# Designing against a strand and helix on an acyl-CoA thioesterase

How does a small protein hold on to a surface that is part exposed strand, part helix? The strand offers backbone groups that want hydrogen-bonding partners, while its side chains mix nonpolar, polar and charged character. Beside it, a helix and loop present histidine, tyrosine, lysine and tryptophan. A binder has to pair with the strand and also cover this uneven, partly aromatic patch.

The target is an acyl-CoA thioesterase from Myxococcota, a member of a class of enzymes that split acyl-CoA thioesters. All structures and binding effects here are computed estimates, which only experiments could confirm.

Target sequence: MGPPRRGAVSGSAEEGAMKSPGRSRLRETSIEHEVPFHDVDVTNRVWHGHYYKYLEMARSALFRACGLEDEQLIPRRFGLYVIETHCRYVFPLRYSERMRVSAWFRDVEHRLAIDYEVTNLTQGRRAARAHTLLATVDREGRMLLETPREIRERIATTS

Starting minibinder, 69 residues: DLRARLERAAREHVERDLGELRERRGIEASYDPETRSVSLRALDPSRPIDFELLQTAAQAANQAERLAQ

The predicted pose of the binder on its target:
Amino acid sequence: MGPPRRGAVSGSAEEGAMKSPGRSRLRETSIEHEVPFHDVDVTNRVWHGHYYKYLEMARSALFRACGLEDEQLIPRRFGLYVIETHCRYVFPLRYSERMRVSAWFRDVEHRLAIDYEVTNLTQGRRAARAHTLLATVDREGRMLLETPREIRERIATTS
Amino acid sequence: DLRARLERAAREHVERDLGELRERRGIEASYDPETRSVSLRALDPSRPIDFELLQTAAQAANQAERLAQ
């Protein structure tokens, strides 16, 4: 593989290349949820579309933990819109089973890149992995090329 | 065999639904049965993917996965 930085030995004063390369979990936040009867199909498995509902619940919790709900994401300042999503279904969720949905920011510079992990807590198995990419738009509906500083700073600042 | 014909018909239905998302809504959508993955991307980033589009693509993928079983 690539010689530079790949074996980036345990970096020292640098941001530790081994822990820096692109996979930090910023502000990871989790929720737990029980699969309701109406979310399963005839095979007693959660219908794929409902996973996006679970992801959104975790994303809302993530935004709340970062102070991004209500006041600073008031519709008159910015809109956050999904422009890309990916979900890999690994193991089913069935009626009455409990899940954990974890969400975190992977990158916030130009888009809000959020990764997710859905765990079937009842079976002790990973149920799904996903990501969403959100674009920021201004009041005129124009897509911003970079995530506004106000949003980026709130994600970087714990309170 | 009846099963094979049903699977072919369902695959064609899924492919048509995904094609309509591309043409009518500007969404690139795909389902990869090997990785069991659904992907959606707005072809024009100024036209975001809303929840209804997510449900439509997920329904097509769910149907494809059920027929593969």

In the starting model, binder strand 2 pairs with the target strand: the backbones of Arg36, Val38, Leu40 and Ala42 hydrogen-bond with those of target Tyr89, Cys87, Thr85 and Ile83. Binder Ile49 does the same with target Val82. Binder helix 2 covers target Trp47, His48 and Tyr52. Each mutant below is compared with the working design, the best found up to that point.

## N62Y

Thinking about N62Y for the binder: is it worth it? Asn62 sits on helix 2, against target Trp47 and His48.

Probably not; binding is predicted to fall, and the working design stays as it is. The mutant has no reliable modelled pose, so its contacts can't be read. Tyrosine's extra bulk may be hard to fit here.

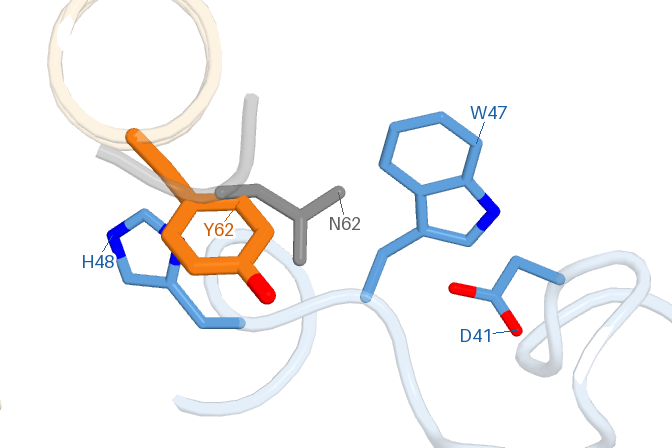
Close-up of N62Y, with the old side chain in gray, the new one in orange and target residues Asp41, Trp47 and His48 in blue. Each close-up shows one of several predicted models, with close polar atoms joined by dashes; the text counts only contacts that most of the models share.

## L54H

Real talk: is L54H bad news for binding? Leu54, on helix 2, lies against target Tyr52 and Thr85.

No, good news: binding is predicted to rise, and His54 joins the working design. It touches the same two target residues as leucine did, so the contacts don't explain the gain.

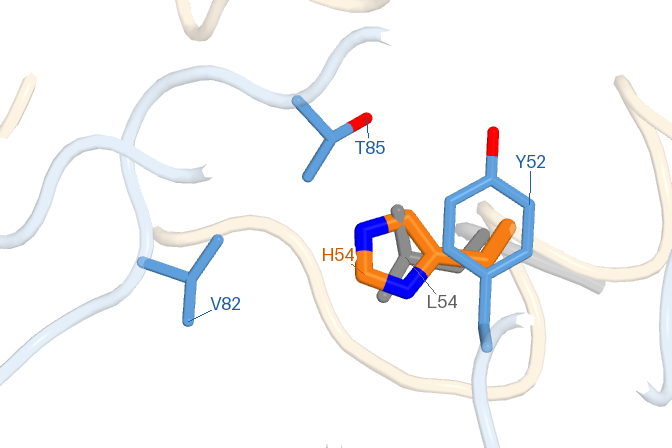
Close-up of L54H with target residues Tyr52, Val82 and Thr85.

## D17E and Q55Y

Do D17E and Q55Y together leave the binder's affinity intact? Asp17, on helix 1, has no steady target contact. Gln55, on helix 2, only grazes target Gly49.

No, affinity is predicted to increase, and both replacements are carried forward. Tyr55 now rests firmly against Gly49, and binder Phe51 gains contact with target Lys53. Glu17 still touches nothing steadily. Tyrosine's larger surface may help, but the two edits arrive together, so the credit can't be divided.

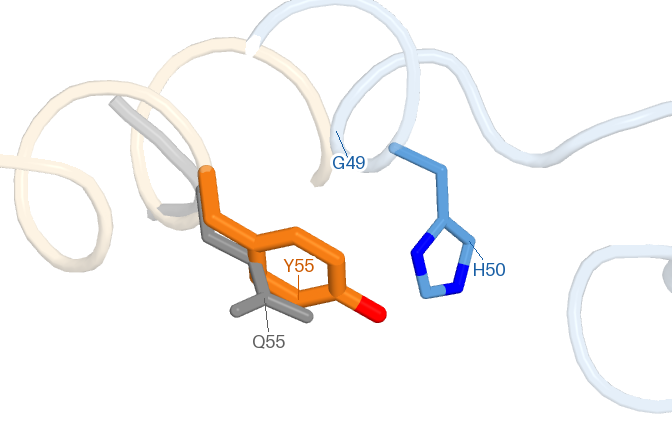
Close-up of Q55Y with target residues Gly49 and His50.

## L18Y and F51W

Can you tell whether L18Y plus F51W damages the interface? Leu18, on helix 1, has no steady target contact. Phe51, on helix 2, covers target Tyr52 and Lys53.

It likely doesn't: the pair is predicted to benefit binding, and both enter the working design. Trp51 keeps the same two neighbors, Tyr18 makes no steady contact, and binder Glu65 now also lies against target His48. These small changes don't clearly account for the gain, nor show which edit matters.

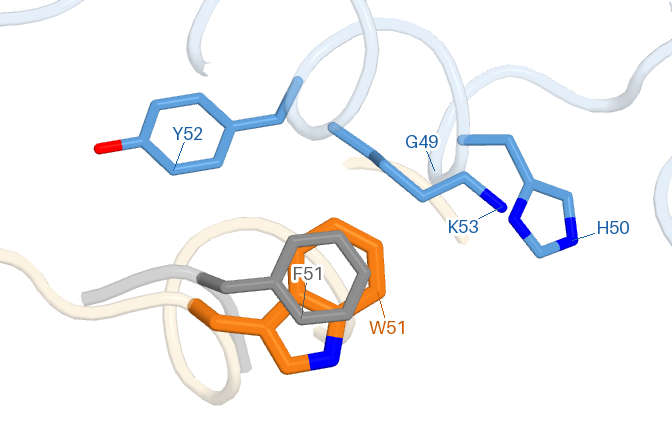
Close-up of F51W with target residues Gly49, His50, Tyr52 and Lys53.

## Y55I

Would the Y55I mutant outcompete the working design for the target? Tyr55 now leans on target Trp47.

No, it would plausibly lose, with a large predicted drop, so Tyr55 stays. Ile55 still meets Trp47, so the contact list alone doesn't explain the result. A likely factor is the loss of tyrosine's broad aromatic surface.

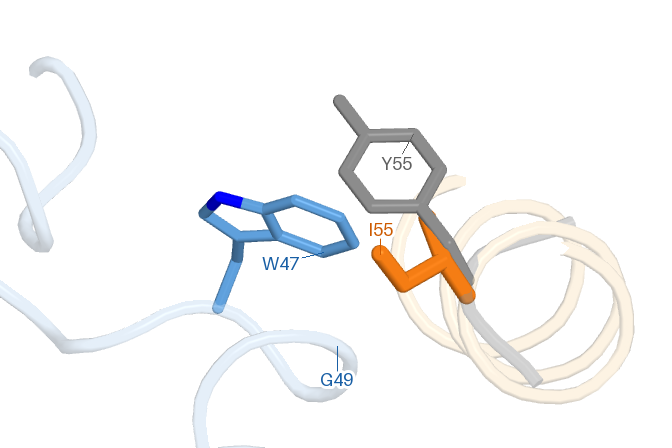
Close-up of Y55I with target residues Trp47 and Gly49.

## E65D

Is E65D worth trying? Glu65, near the end of helix 2, hydrogen-bonds to target His48 and lies against it.

Probably not: binding is predicted to fall sharply, and the working design keeps Glu65. Asp65 hardly meets His48 and the hydrogen bond is gone. Aspartate carries the same charge on a shorter side chain, so reach is the likely problem.

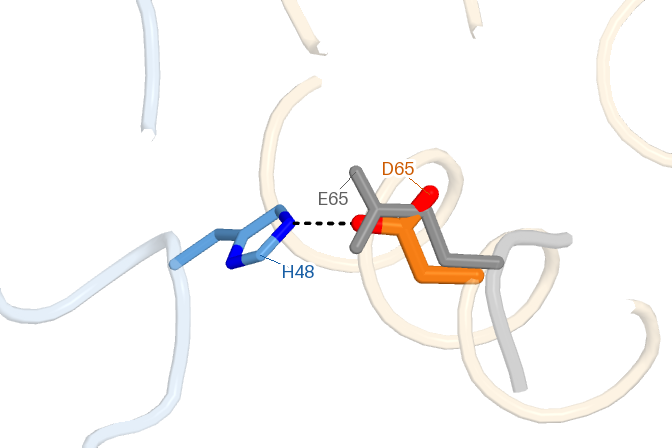
Close-up of E65D with target residue His48.

## H54M

Is H54M bad news for binding? His54, introduced earlier, sits against target Tyr52.

No, the news is good: predicted binding rises, and Met54 replaces His54 in the working design. Methionine touches Tyr52, Val82 and Thr85. Its long, nonpolar side chain probably suits this mixed patch. Nonpolar character can't be the whole story, though, since histidine also improved on the original leucine.

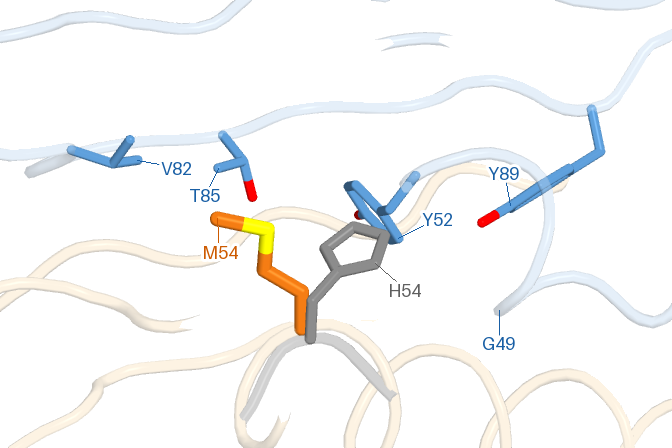
Close-up of H54M with target residues Gly49, Tyr52, Val82, Thr85 and Tyr89.

## S37G and A58I

Does combining S37G with A58I leave affinity intact? Ser37, on strand 2, rests against target Arg88. Ala58, on helix 2, fits against target His48 and Tyr52.

No, affinity is predicted to drop a long way, and neither replacement is kept. With no dependable pose, the new contacts are unknown. Isoleucine may be too bulky for alanine's place, but this mutant can't separate that from the loss of serine.

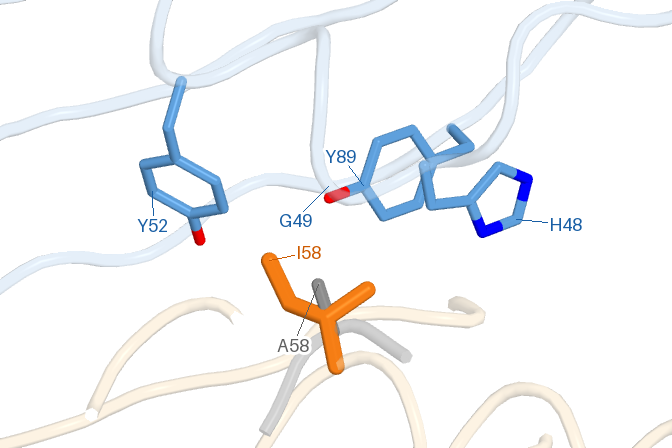
Close-up of A58I with target residues His48, Gly49, Tyr52 and Tyr89.

## V38E and N62F

Would V38E with N62F harm the interface? Val38 pairs through its backbone with target Cys87, and its side chain lies against Tyr89. Asn62 hydrogen-bonds to target His48 and sits against it.

Yes, binding likely suffers in the prediction, and the working design is unchanged. Glu38 keeps the Cys87 pairing, adds a backbone hydrogen bond to His86, and turns to Tyr52, where it also hydrogen-bonds. Phe62 merely brushes Asp41 and His48. Elsewhere, binder Tyr31 gains His48, while Met54 loses Thr85 and Glu65 loses its packing against His48. Trading compact, polar Asn62 for a large aromatic may be part of the cost, though the edits aren't separated.

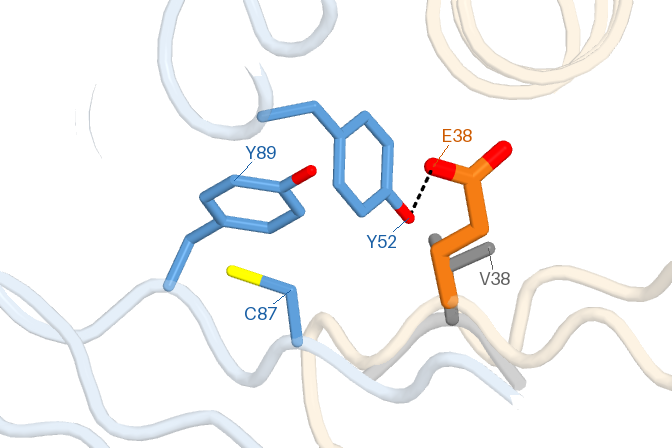
Close-up of V38E with target residues Tyr52, Cys87 and Tyr89.

## A42F and Q59R

Could a mutant with A42F and Q59R beat the working design? Ala42, on strand 2, pairs through its backbone with target Ile83 and touches its side chain. Gln59, on helix 2, lies against target Trp47.

Plausibly not; it is predicted to lose by a wide margin, and both original residues stay. No trustworthy pose shows what replaces their contacts. Phenylalanine is far larger than alanine and may crowd the strand pairing, but arginine could equally be to blame.

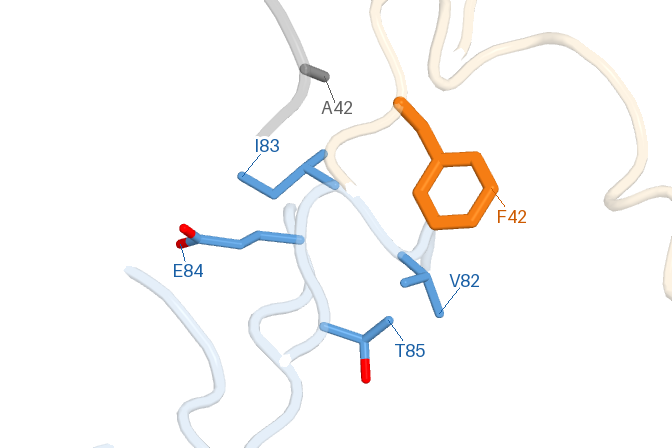
Close-up of A42F with target residues Val82, Ile83, Glu84 and Thr85.

## R66Y

How about R66Y: worth it? Arg66, on helix 2, forms a salt bridge with target Asp41.

Probably, yes. A gain in binding is predicted, and Tyr66 enters the working design. Yet tyrosine makes no steady target contact, and the salt bridge is lost. Nearby, binder Gln59 gains side-chain hydrogen bonds to the backbones of target His48 and Gly49. That may contribute, but the contacts leave the gain largely unexplained.

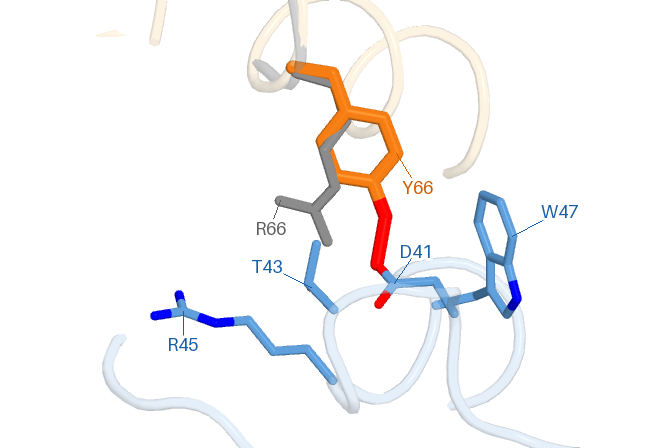
Close-up of R66Y with target residues Asp41, Thr43, Arg45 and Trp47.

## A58Q

Is A58Q bad news? Ala58 sits against target His48 and Tyr52.

Yes, predicted binding suffers badly, and alanine stays. Gln58 reaches His48, Gly49 and Tyr89, and hydrogen-bonds to Tyr89. Binder Arg41 also gains Glu84, and Tyr55 gains Trp47. But Val38 loses Tyr89, Met54 loses Val82, and Gln59 loses its hydrogen bond to the His48 backbone. The larger side chain probably disturbs its neighbors more than its own new contacts repay.

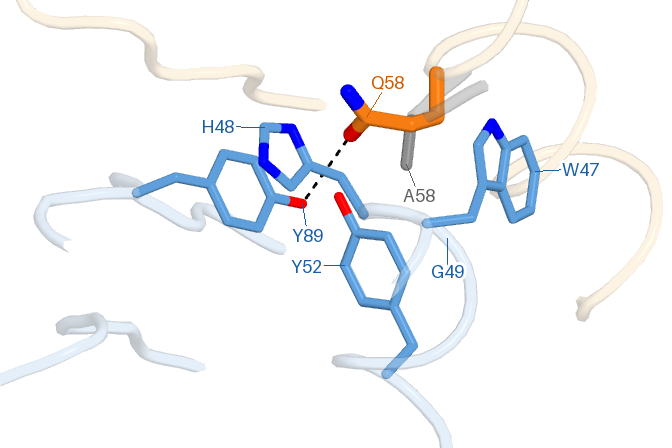
Close-up of A58Q with target residues Trp47, His48, Gly49, Tyr52 and Tyr89.

## P48F and E65V

Is affinity intact after P48F and E65V? Pro48, in a loop, touches target Tyr81. Glu65 hydrogen-bonds to target His48 and packs against it.

No, a large drop is predicted, and the working design keeps both residues. Phe48 still meets Tyr81, but Val65 has no steady contact. Tyr55 gains Trp47, while Met54 loses Thr85 and Gln59 loses both backbone hydrogen bonds. Valine's side chain can't hydrogen-bond to His48, a probable part of the loss, though phenylalanine's share is unknown.

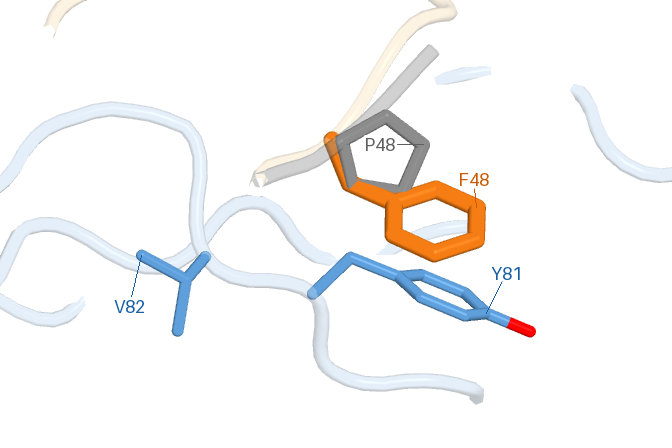
Close-up of P48F with target residues Tyr81 and Val82.

## S39R and M54D

Do S39R and M54D, made together, damage the interface? Ser39, on strand 2, hydrogen-bonds to target His86. Met54 covers target Tyr52, Val82 and Thr85.

Yes, binding likely suffers, and by a lot in the prediction; neither edit is kept. There is no reliable pose to inspect. Aspartate puts a charge where a nonpolar side chain had been packing, a plausible cause, but arginine's effect isn't isolated.

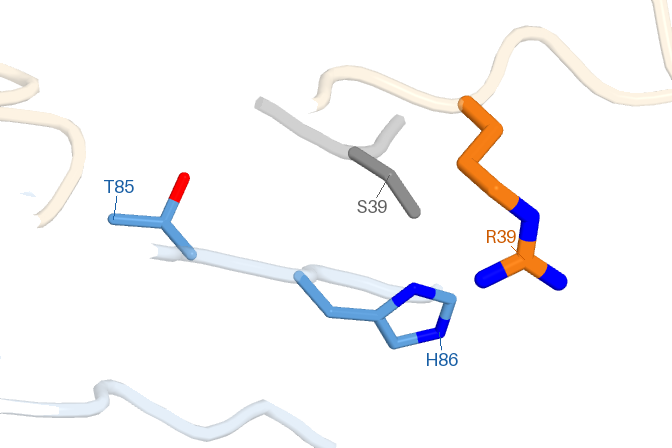
Close-up of S39R, laid onto the earlier design's pose, with target residues Thr85 and His86.

## V38M and Y55H

Would V38M and Y55H together outcompete the working design? Val38 pairs with the Cys87 backbone and lies against Tyr89. Tyr55 now contacts target Gly49 and His50.

No, the mutant would plausibly lose heavily, so both residues remain. Met38 keeps the Cys87 pairing and adds a backbone hydrogen bond to His86, but its side chain meets Tyr52 instead of Tyr89. His55 shifts to Trp47. Leu40 gains Thr85, while Met54 loses it, Ala58 loses Tyr52, and Gln59 loses the His48 backbone. Histidine's smaller ring may cover less surface, but the edits can't be told apart.

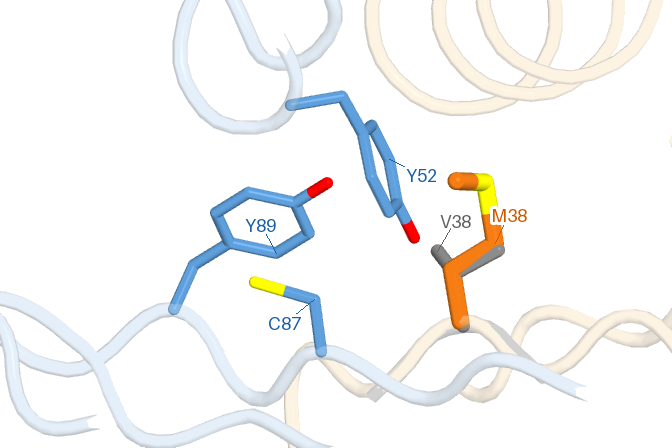
Close-up of V38M with target residues Tyr52, Cys87 and Tyr89.

## I49P

Thinking about I49P: a good idea? Ile49, in a loop, pairs through its backbone with target Val82 and packs against Val82, Ile83 and Glu84.

Probably not; a steep fall in binding is predicted, and isoleucine stays. Pro49 scarcely meets Val82, and the backbone pairing vanishes. Trp51 swaps Tyr52 and Lys53 for Val82, which Met54 loses. Proline's limited capacity for backbone hydrogen bonding likely matters.

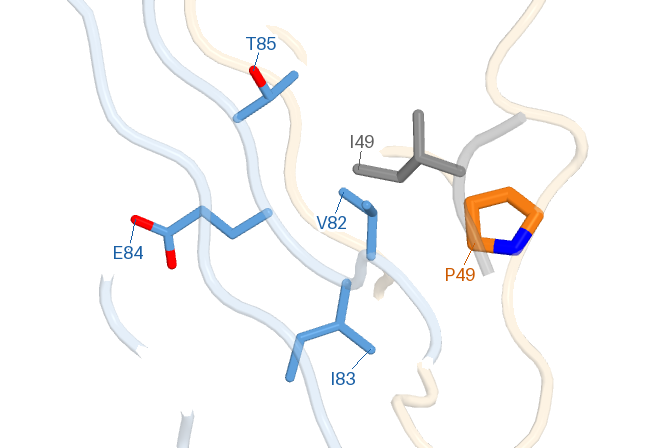
Close-up of I49P with target residues Val82, Ile83, Glu84 and Thr85.

## L40K

Is L40K bad for binding? Leu40, on strand 2, pairs through its backbone with target Thr85.

Yes, binding is predicted to suffer greatly, and Leu40 is retained. The mutant has no dependable pose. Exchanging a nonpolar side chain for a charged one is a likely source of trouble.

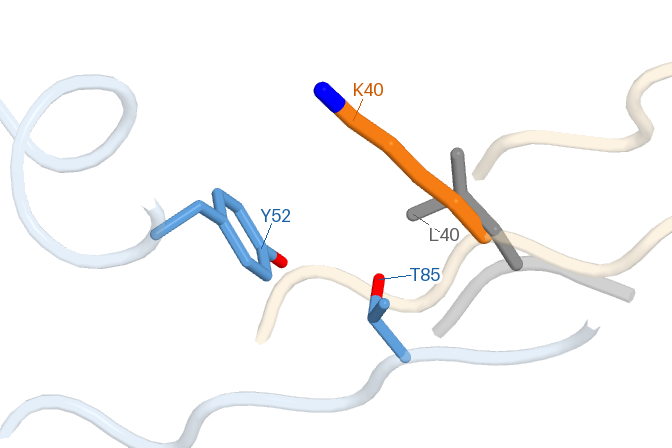
Close-up of L40K with target residues Tyr52 and Thr85.

## The design that results

The best design is the one reached with R66Y. It carries D17E, L18Y, F51W, L54M, Q55Y and R66Y relative to the start, and is predicted to bind far better.

Final sequence: DLRARLERAAREHVEREYGELRERRGIEASYDPETRSVSLRALDPSRPIDWELMYTAAQAANQAEYLAQ

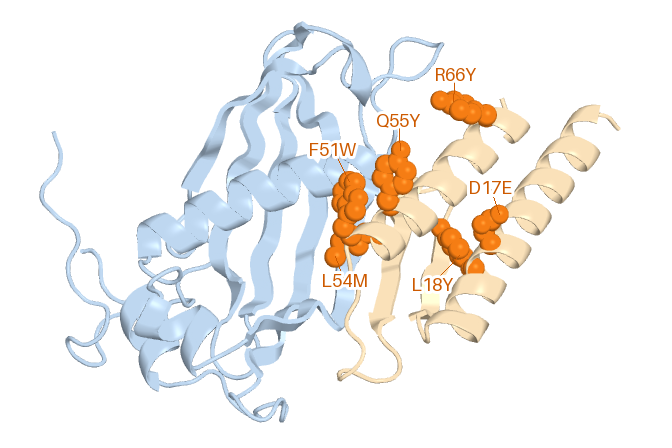
The whole final complex, with the target in pale blue, the binder in pale orange and the side chains that differ from the start as orange spheres.

## What this target wants from a binder

The predictions favor keeping the strand pairing through Arg36, Val38, Leu40 and Ala42, with Ile49 extending it. Proline at 49 looks costly, as does lysine at 40. Changes at 38, 39 and 42 also accompany losses, but always alongside a second edit.

On helix 2, they favor tyrosine at 55, where isoleucine alone fares far worse, and glutamate at 65, long enough to hold His48. Alanine at 58 looks best left small: glutamine alone is costly, and isoleucine fails in company. Asn62 seems better than a bulky aromatic, and methionine is the best residue tried at 54. Gln59 is worth keeping for its hydrogen bonds to the target backbone, although its one replacement was never tested alone.

Tryptophan at 51 and tyrosine at 66 belong to the best design, but their contacts don't explain why. The broad lesson is to protect the backbone pairing, match side-chain size and reach closely, and avoid adding bulk or charge where the helix and strand already fit.